A nanobody against holo-[acyl-carrier-protein] synthase

The target is a bacterial holo-[acyl-carrier-protein] synthase: MVVGVGIDICENDRISEMLGKYKERFLNRVFTPEEVSYCLKKKDPIPHLAARFAVKEAFIKALGMRRDLTISYRDVGLKGSEGKKDIHVTGKLAEMLETKTVSSVHFSISHARDYSNACVILERG

The starting nanobody, numbered sequentially along its chain: QVQLQESGGGLVQPGGSLRLSCAASGTIDPRNDLGWYRQAPGKERELVASISSVDLTNYAESVEGRFTISRDNVKNTLYLQMNSLKPEDTAMYYCRDENTGSWGQGTQVTVSS

Computed backbone of the complex, before any changes:
């Protein structure tokens, strides 16, 4: 049974601007070390960072919660290589999955020239 | 369209405190970057403080350590806590949604004895 659906579209330029303005502070606030390492190896890291940001936003929307200061974007992220990426959830977000009895988390990402997007589906049973 | 409305300005003695609020009459996307700006008579409008969609903050050097930007995503409200106010903080203060470019109409802060 689907208990949550979230979608997010992220402008690649928003990520570029935040990285320019806040540099390592932005990377360390939003992304896991594994996500940073993976994305920075790319010729153009921006769409890859934007896609992961979109995953985090879509996940939060799927939970039906408002973003607040106690929620860490690093508590949800992608792990793995091209074609075998998995979504990993820790911390307070993992606790919320248990509270909602979520058994499976599904996602998809896509890139365009100027945008990256993600969809997240939360399932029970 | 979202309309931004500042409040909380007024007359205060040097060393005093004020808390400015910026409320939306419509829905502000809680993921937007938001900022406080000020304009003193005869000067250009300048950034005072900003808060990113991920709650990273920046402050103008002249206000760092004295002012604190924050927001309440439940109330859809942006705040500026101003402590240790100085006469040079006298200005019209504006909030801005950095993603849409929308401005509020401003609230006056006057610091004098």
């Amino acid at each position: 049974m689907v208990v949550g659906v979230g979608i997010d579209i992220c402008e690649n330029d928003r990520i570029s601007e935040m990285l320019g303005k806040y540099k390592e502070r932005f990377l360390n606030r939003v992304f896991t070390p594994e996500e940073v390492s993976y994305c920075l190896k790319k010729k153009d890291p921006i769409p890859h960072l934007a896609a992961r940001f979109a995953v985090k936003e879509a996940f939060i929307k799927a939970l039906g919660m408002r973003r607040d200061l106690t929620i860490s974007y690093r508590d949800v992220g992608l792990k793995g290589s091209e074609g075998k990426k998995d979504i990993h959830v820790t911390g307070k977000l993992a606790e919320m999955l248990e509270t909602k009895t979520v058994s499976s988390v599904h996602f998809s990402i896509s890139h365009a020239r100027d945008y990256s997007n993600a969809c997240v589906i939360l399932e029970r049973g | 369209q979202v309309q931004l409305q500042e409040s909380g300005g007024g007359l205060v003695q040097p060393g005093g405190s004020l808390r400015l609020s910026c409320a939306a009459s419509g829905t502000i996307d809680p993921r937007n970057d938001l900022g406080w700006y000020r304009q003193a008579p005869g000067k250009e409008r300048e950034l005072v403080a900003s808060i990113s969609s991920v709650d990273l903050t920046n402050y103008a050097e002249s206000v760092e350590g004295r002012f604190t930007i924050s927001r309440d995503n439940v109330k859809n409200t942006l705040y500026l806590q101003m402590n240790s106010l100085k006469p040079e903080d006298t200005a019209m203060y504006y909030c801005r949604d950095e993603n849409t470019g929308s401005w509020g109409q401003g609230t006056q802060v006057t610091v004098s004895s």

Every structure and binding outcome here comes from prediction, and none from measurement.

The first trial makes the replacement D55I in the binder's CDR2, where the aspartate only grazes target R29 and L69. Grafting D55I onto the starting design is predicted to loosen its grip on the target. No reliable binding pose emerges. The aspartate's sparse contacts do not explain this, though an acid may suit the neighborhood of an arginine better than a hydrocarbon does.

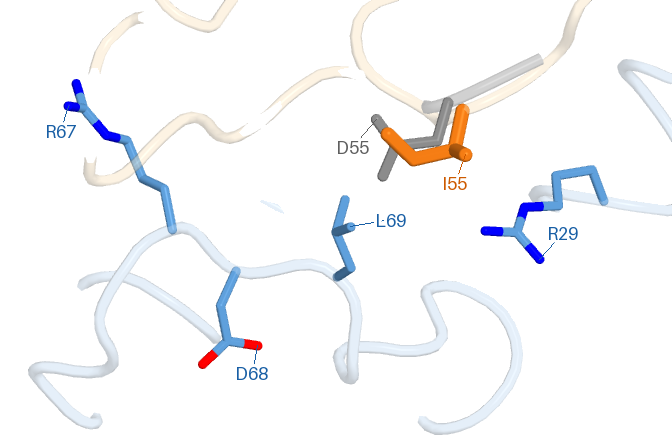
D55I near target R29, R67 and L69, with the old side chain gray, the new one orange and the target's residues blue. These views use one predicted model apiece and draw its polar contacts as dashes; the text follows the consensus of the predictions, so the two can differ.

L56V shortens a CDR2 leucine that lies against target Y22, R25, F26 and R29. The mutant is classed as affinity-reducing in the prediction, and the binder cannot be placed with confidence. Valine is also hydrophobic, but it branches closer to the backbone and may not reach the aromatic rings and arginine stems.

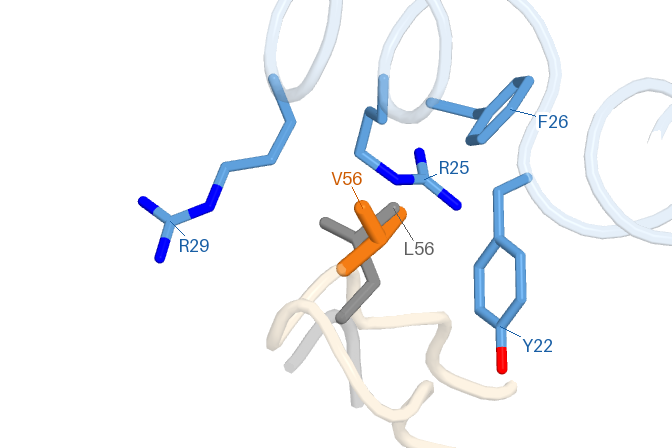
L56V beside target Y22, R25, F26 and R29.

S53M replaces a CDR2 serine that hydrogen-bonds to target R14. This change within the binding region is predicted to favor binding strongly, and the design becomes the running best. The methionine packs against target R14, M18 and F53, and its backbone hydrogen-bonds to target R67. Elsewhere, binder R31 gains a hydrogen bond to the backbone of target I9, binder D33 pairs with target R14, and binder S52 meets target M18. A long, flexible, nonpolar side chain probably fills space that serine leaves empty and helps seat the neighboring loop.

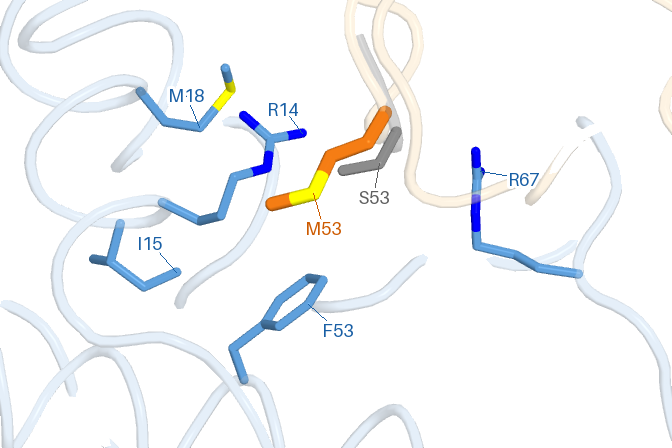
S53M among target R14, M18, F53 and R67.

V54I enlarges a CDR2 valine that nestles among target F26, R29, V30, F53 and Y73, with a backbone hydrogen bond to that R29. The computed result is a binder that probably holds the target far less tightly. No credible pose is found, which suggests that the pocket has no room for even one more carbon.

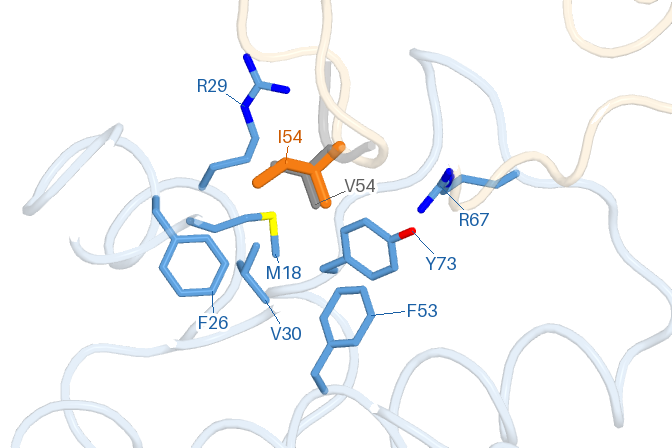
V54I among target F26, R29, V30, F53 and Y73.

M53W/D55E alters the methionine lying on target R14, M18 and F53, along with the aspartate, which now forms a salt bridge with target R67. Grafting the pair onto the running best loosens its predicted grip. The tryptophan touches the same patch but lacks the backbone bond to target R67, while the glutamate pairs with target R29 and R67. Binder D33 loses its salt bridge to target R14. The rigid ring may shift the loops, but this trial cannot separate the two replacements.

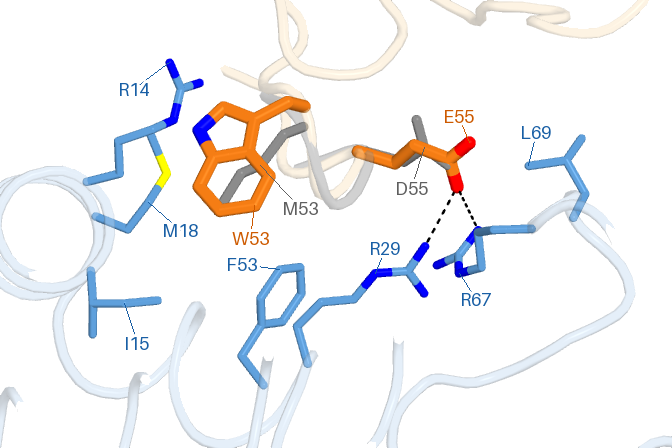
M53W/D55E near target R14, M18, R29, F53 and R67.

R31E/V54Y changes the pocket valine together with a CDR1 arginine. That arginine forms a salt bridge with target D8, hydrogen-bonds to the backbone of target I9, uses its own backbone to bond to target R14, and sits near the like charge of target K61. The prediction classes this mutant as strongly affinity-reducing and offers no dependable pose. Glutamate could repel target D8 and tyrosine could overfill the pocket, and either might be enough.

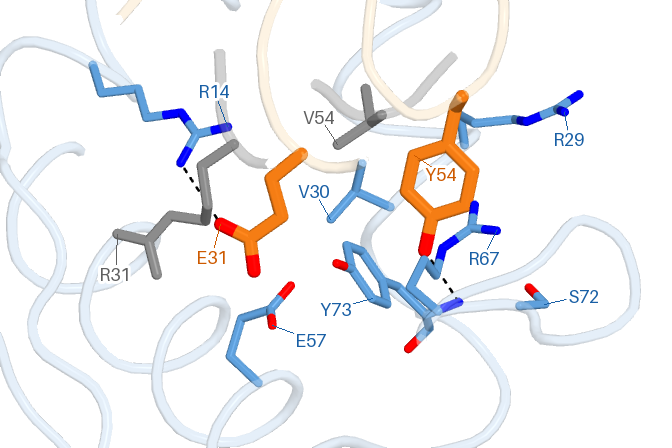
R31E/V54Y with target R14, R29, V30, E57 and Y73.

N58D puts a charge on a CDR2 asparagine that hydrogen-bonds to target R25. The replacement is predicted to favor binding and joins S53M in the running best. The hydrogen bond becomes a salt bridge. Since aspartate has nearly the shape of asparagine, it likely adds electrostatic attraction with little rearrangement.

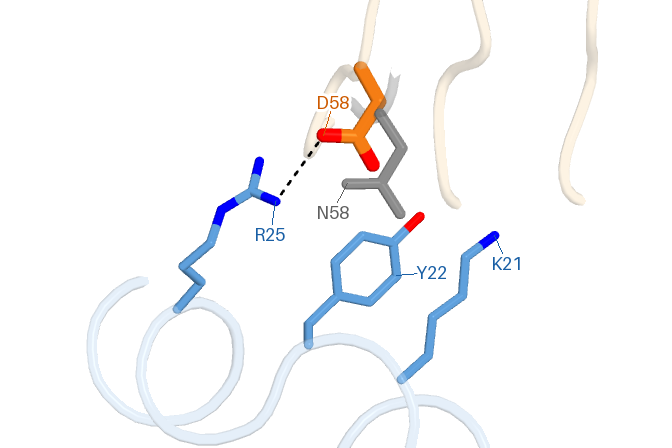
N58D near target K21, Y22 and R25.

S52D/D55G replaces the CDR2 serine resting against target M18 and Y22 and the aspartate paired with target R67. In the model, the binder is probably left binding much less tightly. Binder D52 keeps the serine's contacts, while G55 merely brushes target R29 and L69. The lost salt bridge, a floppier loop and a charge pressed against a largely nonpolar surface are all plausible causes.

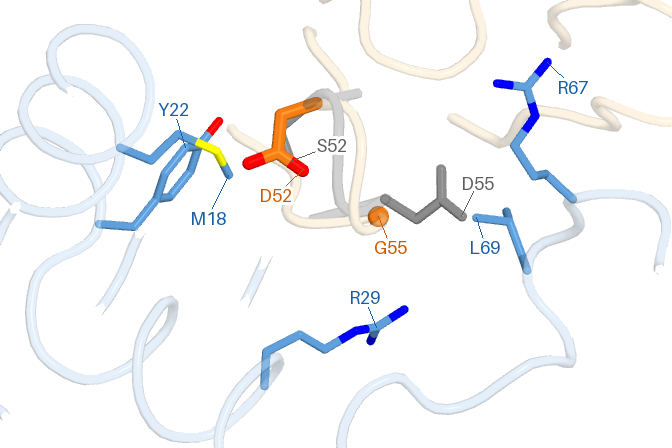
S52D/D55G near target M18, Y22, R29, R67 and L69.

R31T/D55W removes the arginine that reaches target D8 and I9, and again the aspartate paired with target R67. Grafting both onto the running best is expected to loosen its grip considerably. The threonine retains only the backbone bond to target R14. The tryptophan lies against target R67, D68 and L69, and binder P30 gains a backbone hydrogen bond to target R67. The new contacts apparently fail to repay the lost salt bridges, though each replacement's share is unknown.

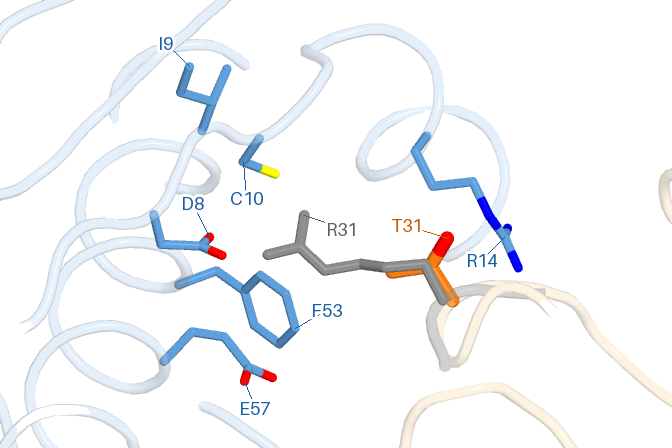
R31T near target D8, I9, R14 and E57.

D33I/T57I replaces the CDR1 aspartate paired with target R14 and a CDR2 threonine whose backbone hydrogen-bonds to target R25. This mutant is classed as affinity-enhancing in the prediction, and both replacements enter the running best. Binder I33 packs against target M18 and K21, and I57 preserves the backbone bond. Target R14 finds other partners in the binder: a salt bridge with D29, a hydrogen bond with N32 and packing with R31. Binder V54 loses touch with target F53. CDR1 seems to gain nonpolar contact while still satisfying the arginine, but neither isoleucine is tested alone.

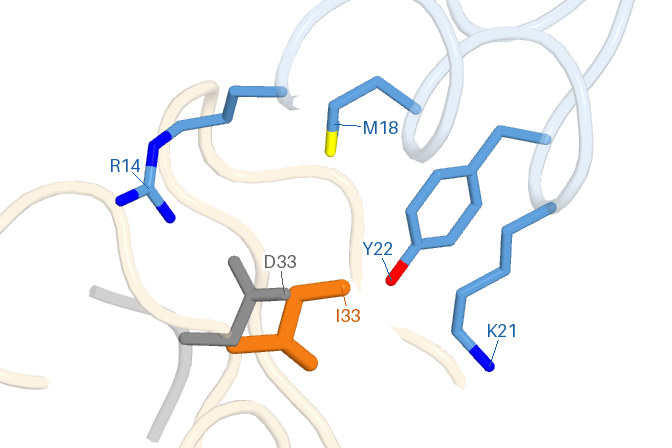
D33I beside target R14, M18, K21 and Y22.

M53D puts an acid in place of the methionine that covers target R14, M18 and F53. At this point in the binding region, the change is predicted to disfavor binding strongly. The aspartate forms a salt bridge with target R14 and a backbone bond to target R67; binder D55 gains a pairing with target R29, and binder V54 regains target F53. However, binder D29 loses target R14, while binder R31 loses target D8 and I9 and sits near the like charge of target R14. The new ion pairs probably cannot offset the lost nonpolar packing and the disturbance to CDR1.

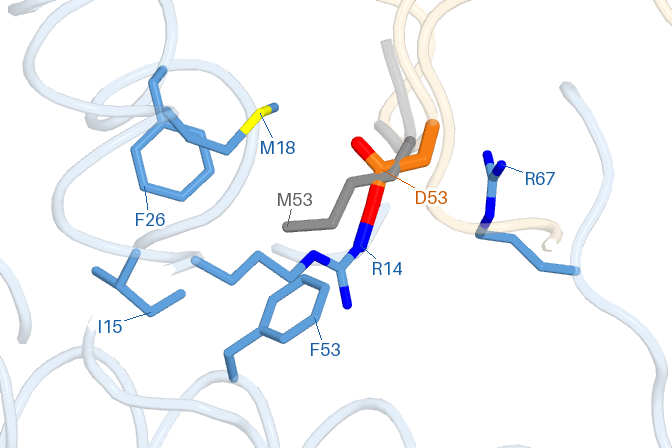
M53D among target R14, M18, F53 and R67.

L56F/D58W places aromatic rings where the leucine contacts target Y22, R25, F26 and R29 and the aspartate pairs with target R25. The prediction is that the pair probably leaves the binder holding far less tightly. With no trustworthy pose, the cause is uncertain: phenylalanine may fit the leucine's site poorly, and tryptophan cannot supply the salt bridge.

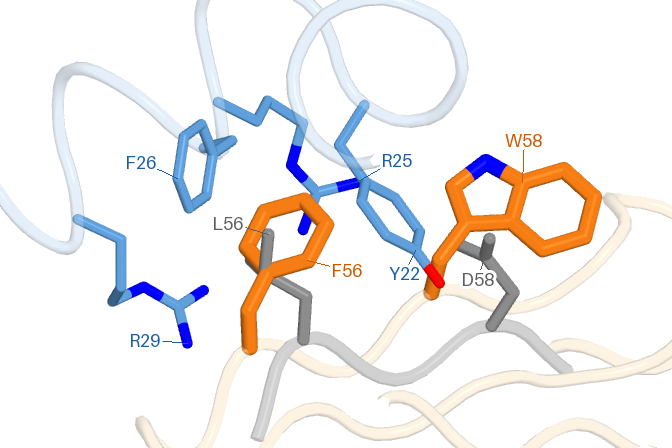
L56F/D58W beside target Y22, R25, F26 and R29.

N99R replaces a CDR3 asparagine that hydrogen-bonds to target E17. Grafting it onto the running best leaves the predicted grip about the same, and it is not carried forward. The arginine forms salt bridges with target E11, D13 and E17, but also presses against the positive target R14. Binder I33 gains contact with target E17, while binder M53 loses contact with target R14. Attraction to the acids may be cancelled by repulsion and lost packing.

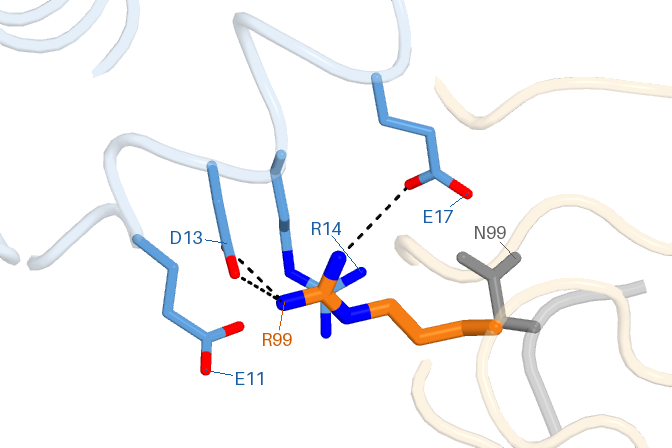
N99R near target E11, D13, R14 and E17.

D55E, now on its own, lengthens the aspartate that pairs with target R67 and bonds through its backbone to target R29. The mutant is classed as roughly affinity-neutral in the prediction, so the running best keeps aspartate. The glutamate forms salt bridges with both arginines and touches target L69, though the backbone bond is gone. Charge seems to matter more than length here, which casts suspicion on the tryptophan in the earlier M53W/D55E.

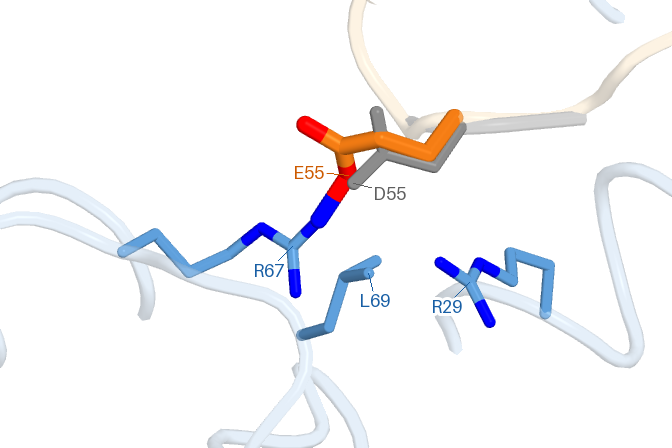
D55E near target R29, R67 and L69.

D29R reverses the charge of the CDR1 aspartate paired with target R14. This replacement is predicted to disfavor binding. The new arginine sits close to target R14, and binder R31 loses its backbone bond to that residue, although binder V54 regains target F53. Trading attraction for repulsion is the likely cost.

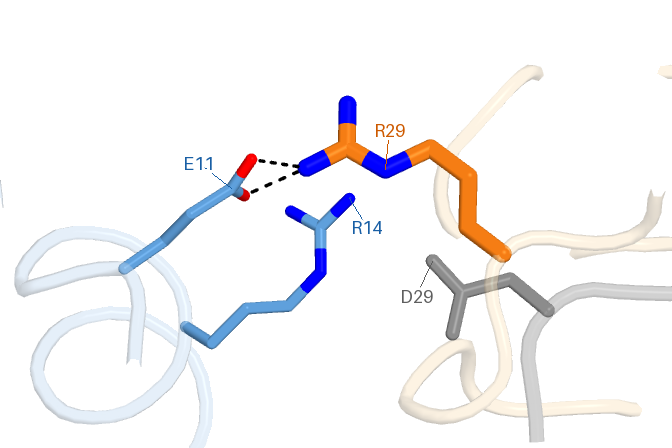
D29R near target E11 and R14.

N32D converts the CDR1 asparagine that hydrogen-bonds to target R14 into an acid. By the model, it probably leaves the binder binding less tightly. A salt bridge to target R14 does form, so the contacts do not explain the result. Binder D29 already pairs with that arginine, and a second acid may cost more to strip of water than it returns.

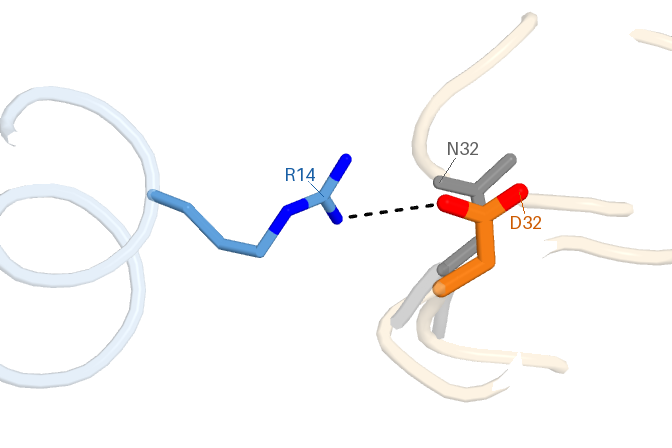
N32D beside target R14.

D55V puts a small hydrophobic side chain in place of the aspartate paired with target R67. Grafting it onto the running best sharply loosens the computed grip. The valine keeps the backbone bond to target R29 and touches target L69, but the salt bridge is gone and binder M53 slips off target R14. Taken with isoleucine and glutamate at this position, the result points to a need for negative charge.

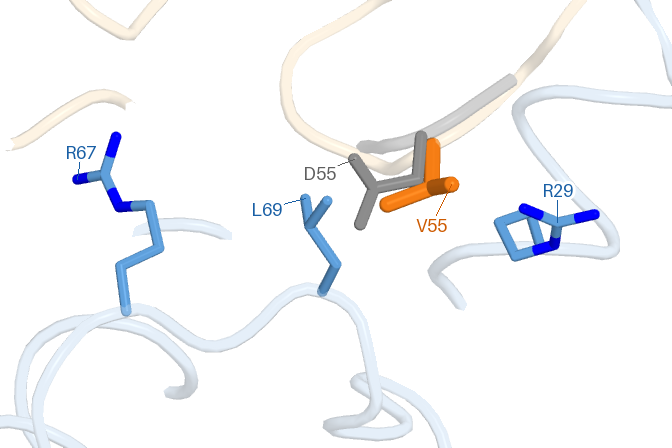
D55V near target R29, R67 and L69.

L56D introduces an acid where the leucine lies among target Y22, R25, F26 and R29. The predicted classification is strongly affinity-reducing, and no convincing pose is obtained. Despite the flanking arginines, this site appears to call for a nonpolar side chain of leucine's reach, which neither aspartate nor valine provides.

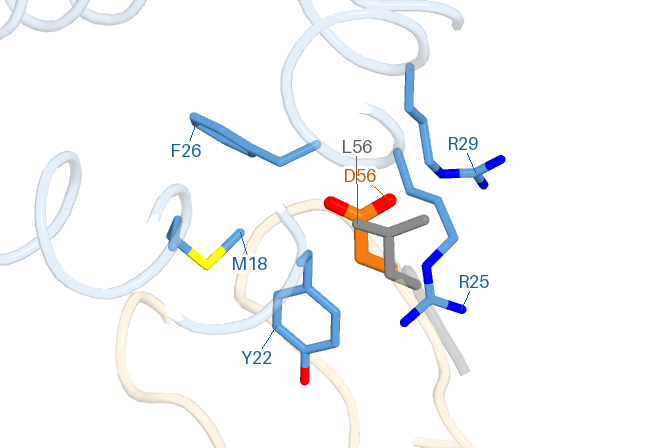
L56D beside target Y22, R25, F26 and R29.

M53S restores the original serine in place of the methionine on target R14, M18 and F53. The reversion is predicted to disfavor binding strongly. Serine makes only glancing contact with target R14, M18 and Y73. Binder D55 loses its backbone bond to target R29 and binder N99 its bond to target E17, while binder V54 and D55 pick up target F53 and L69, respectively. The methionine's packing appears to remain important even with the later replacements present.

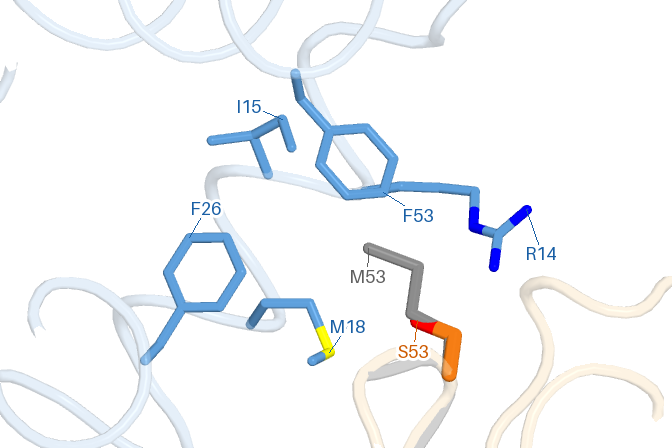
M53S among target R14, M18 and F53.

The best design overall carries D33I/S53M/T57I/N58D. It has a confidently modelled interface and is predicted to bind far better than the starting nanobody.

Its sequence is: QVQLQESGGGLVQPGGSLRLSCAASGTIDPRNILGWYRQAPGKERELVASISMVDLIDYAESVEGRFTISRDNVKNTLYLQMNSLKPEDTAMYYCRDENTGSWGQGTQVTVSS

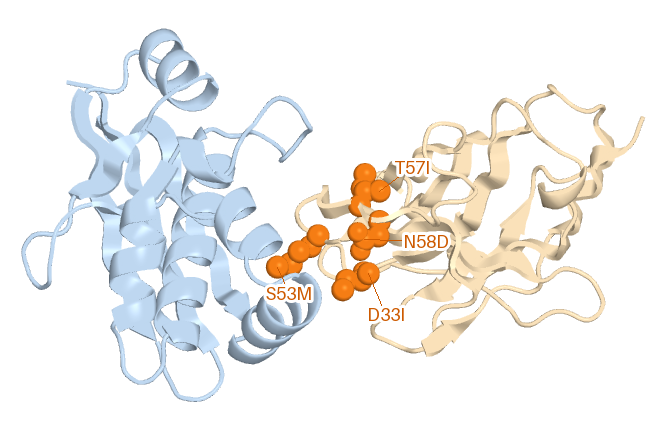
The final complex, with the target pale blue, the binder pale orange and the side chains that differ from the start as orange spheres.

The predictions favor a closely fitted nonpolar core in the binder's CDR2: methionine at 53 against target R14, M18 and F53, valine at 54 among target F26, R29, V30 and Y73, and leucine at 56 against target Y22 and F26. Isoleucine at binder 33 extends the packing to target M18 and K21, although its benefit is seen only together with isoleucine at 57.

Around this core, the predictions favor acids facing the target's arginines: binder D29 for target R14, aspartate or glutamate at binder 55 for target R67, and binder D58 for target R25. Binder R31, which reaches target D8 and I9, seems worth keeping, though it is only ever replaced alongside another residue. Neutral asparagine is preferred to aspartate at binder 32, and arginine offers no clear gain at 99.

The changes to avoid in the binder, by these predictions, are a small or acidic residue at 53, extra bulk at 54, a shorter or acidic side chain at 56, loss of the acid at 55 and a positive charge at 29. A new salt bridge does not by itself improve predicted binding to this target, especially where it displaces nonpolar packing.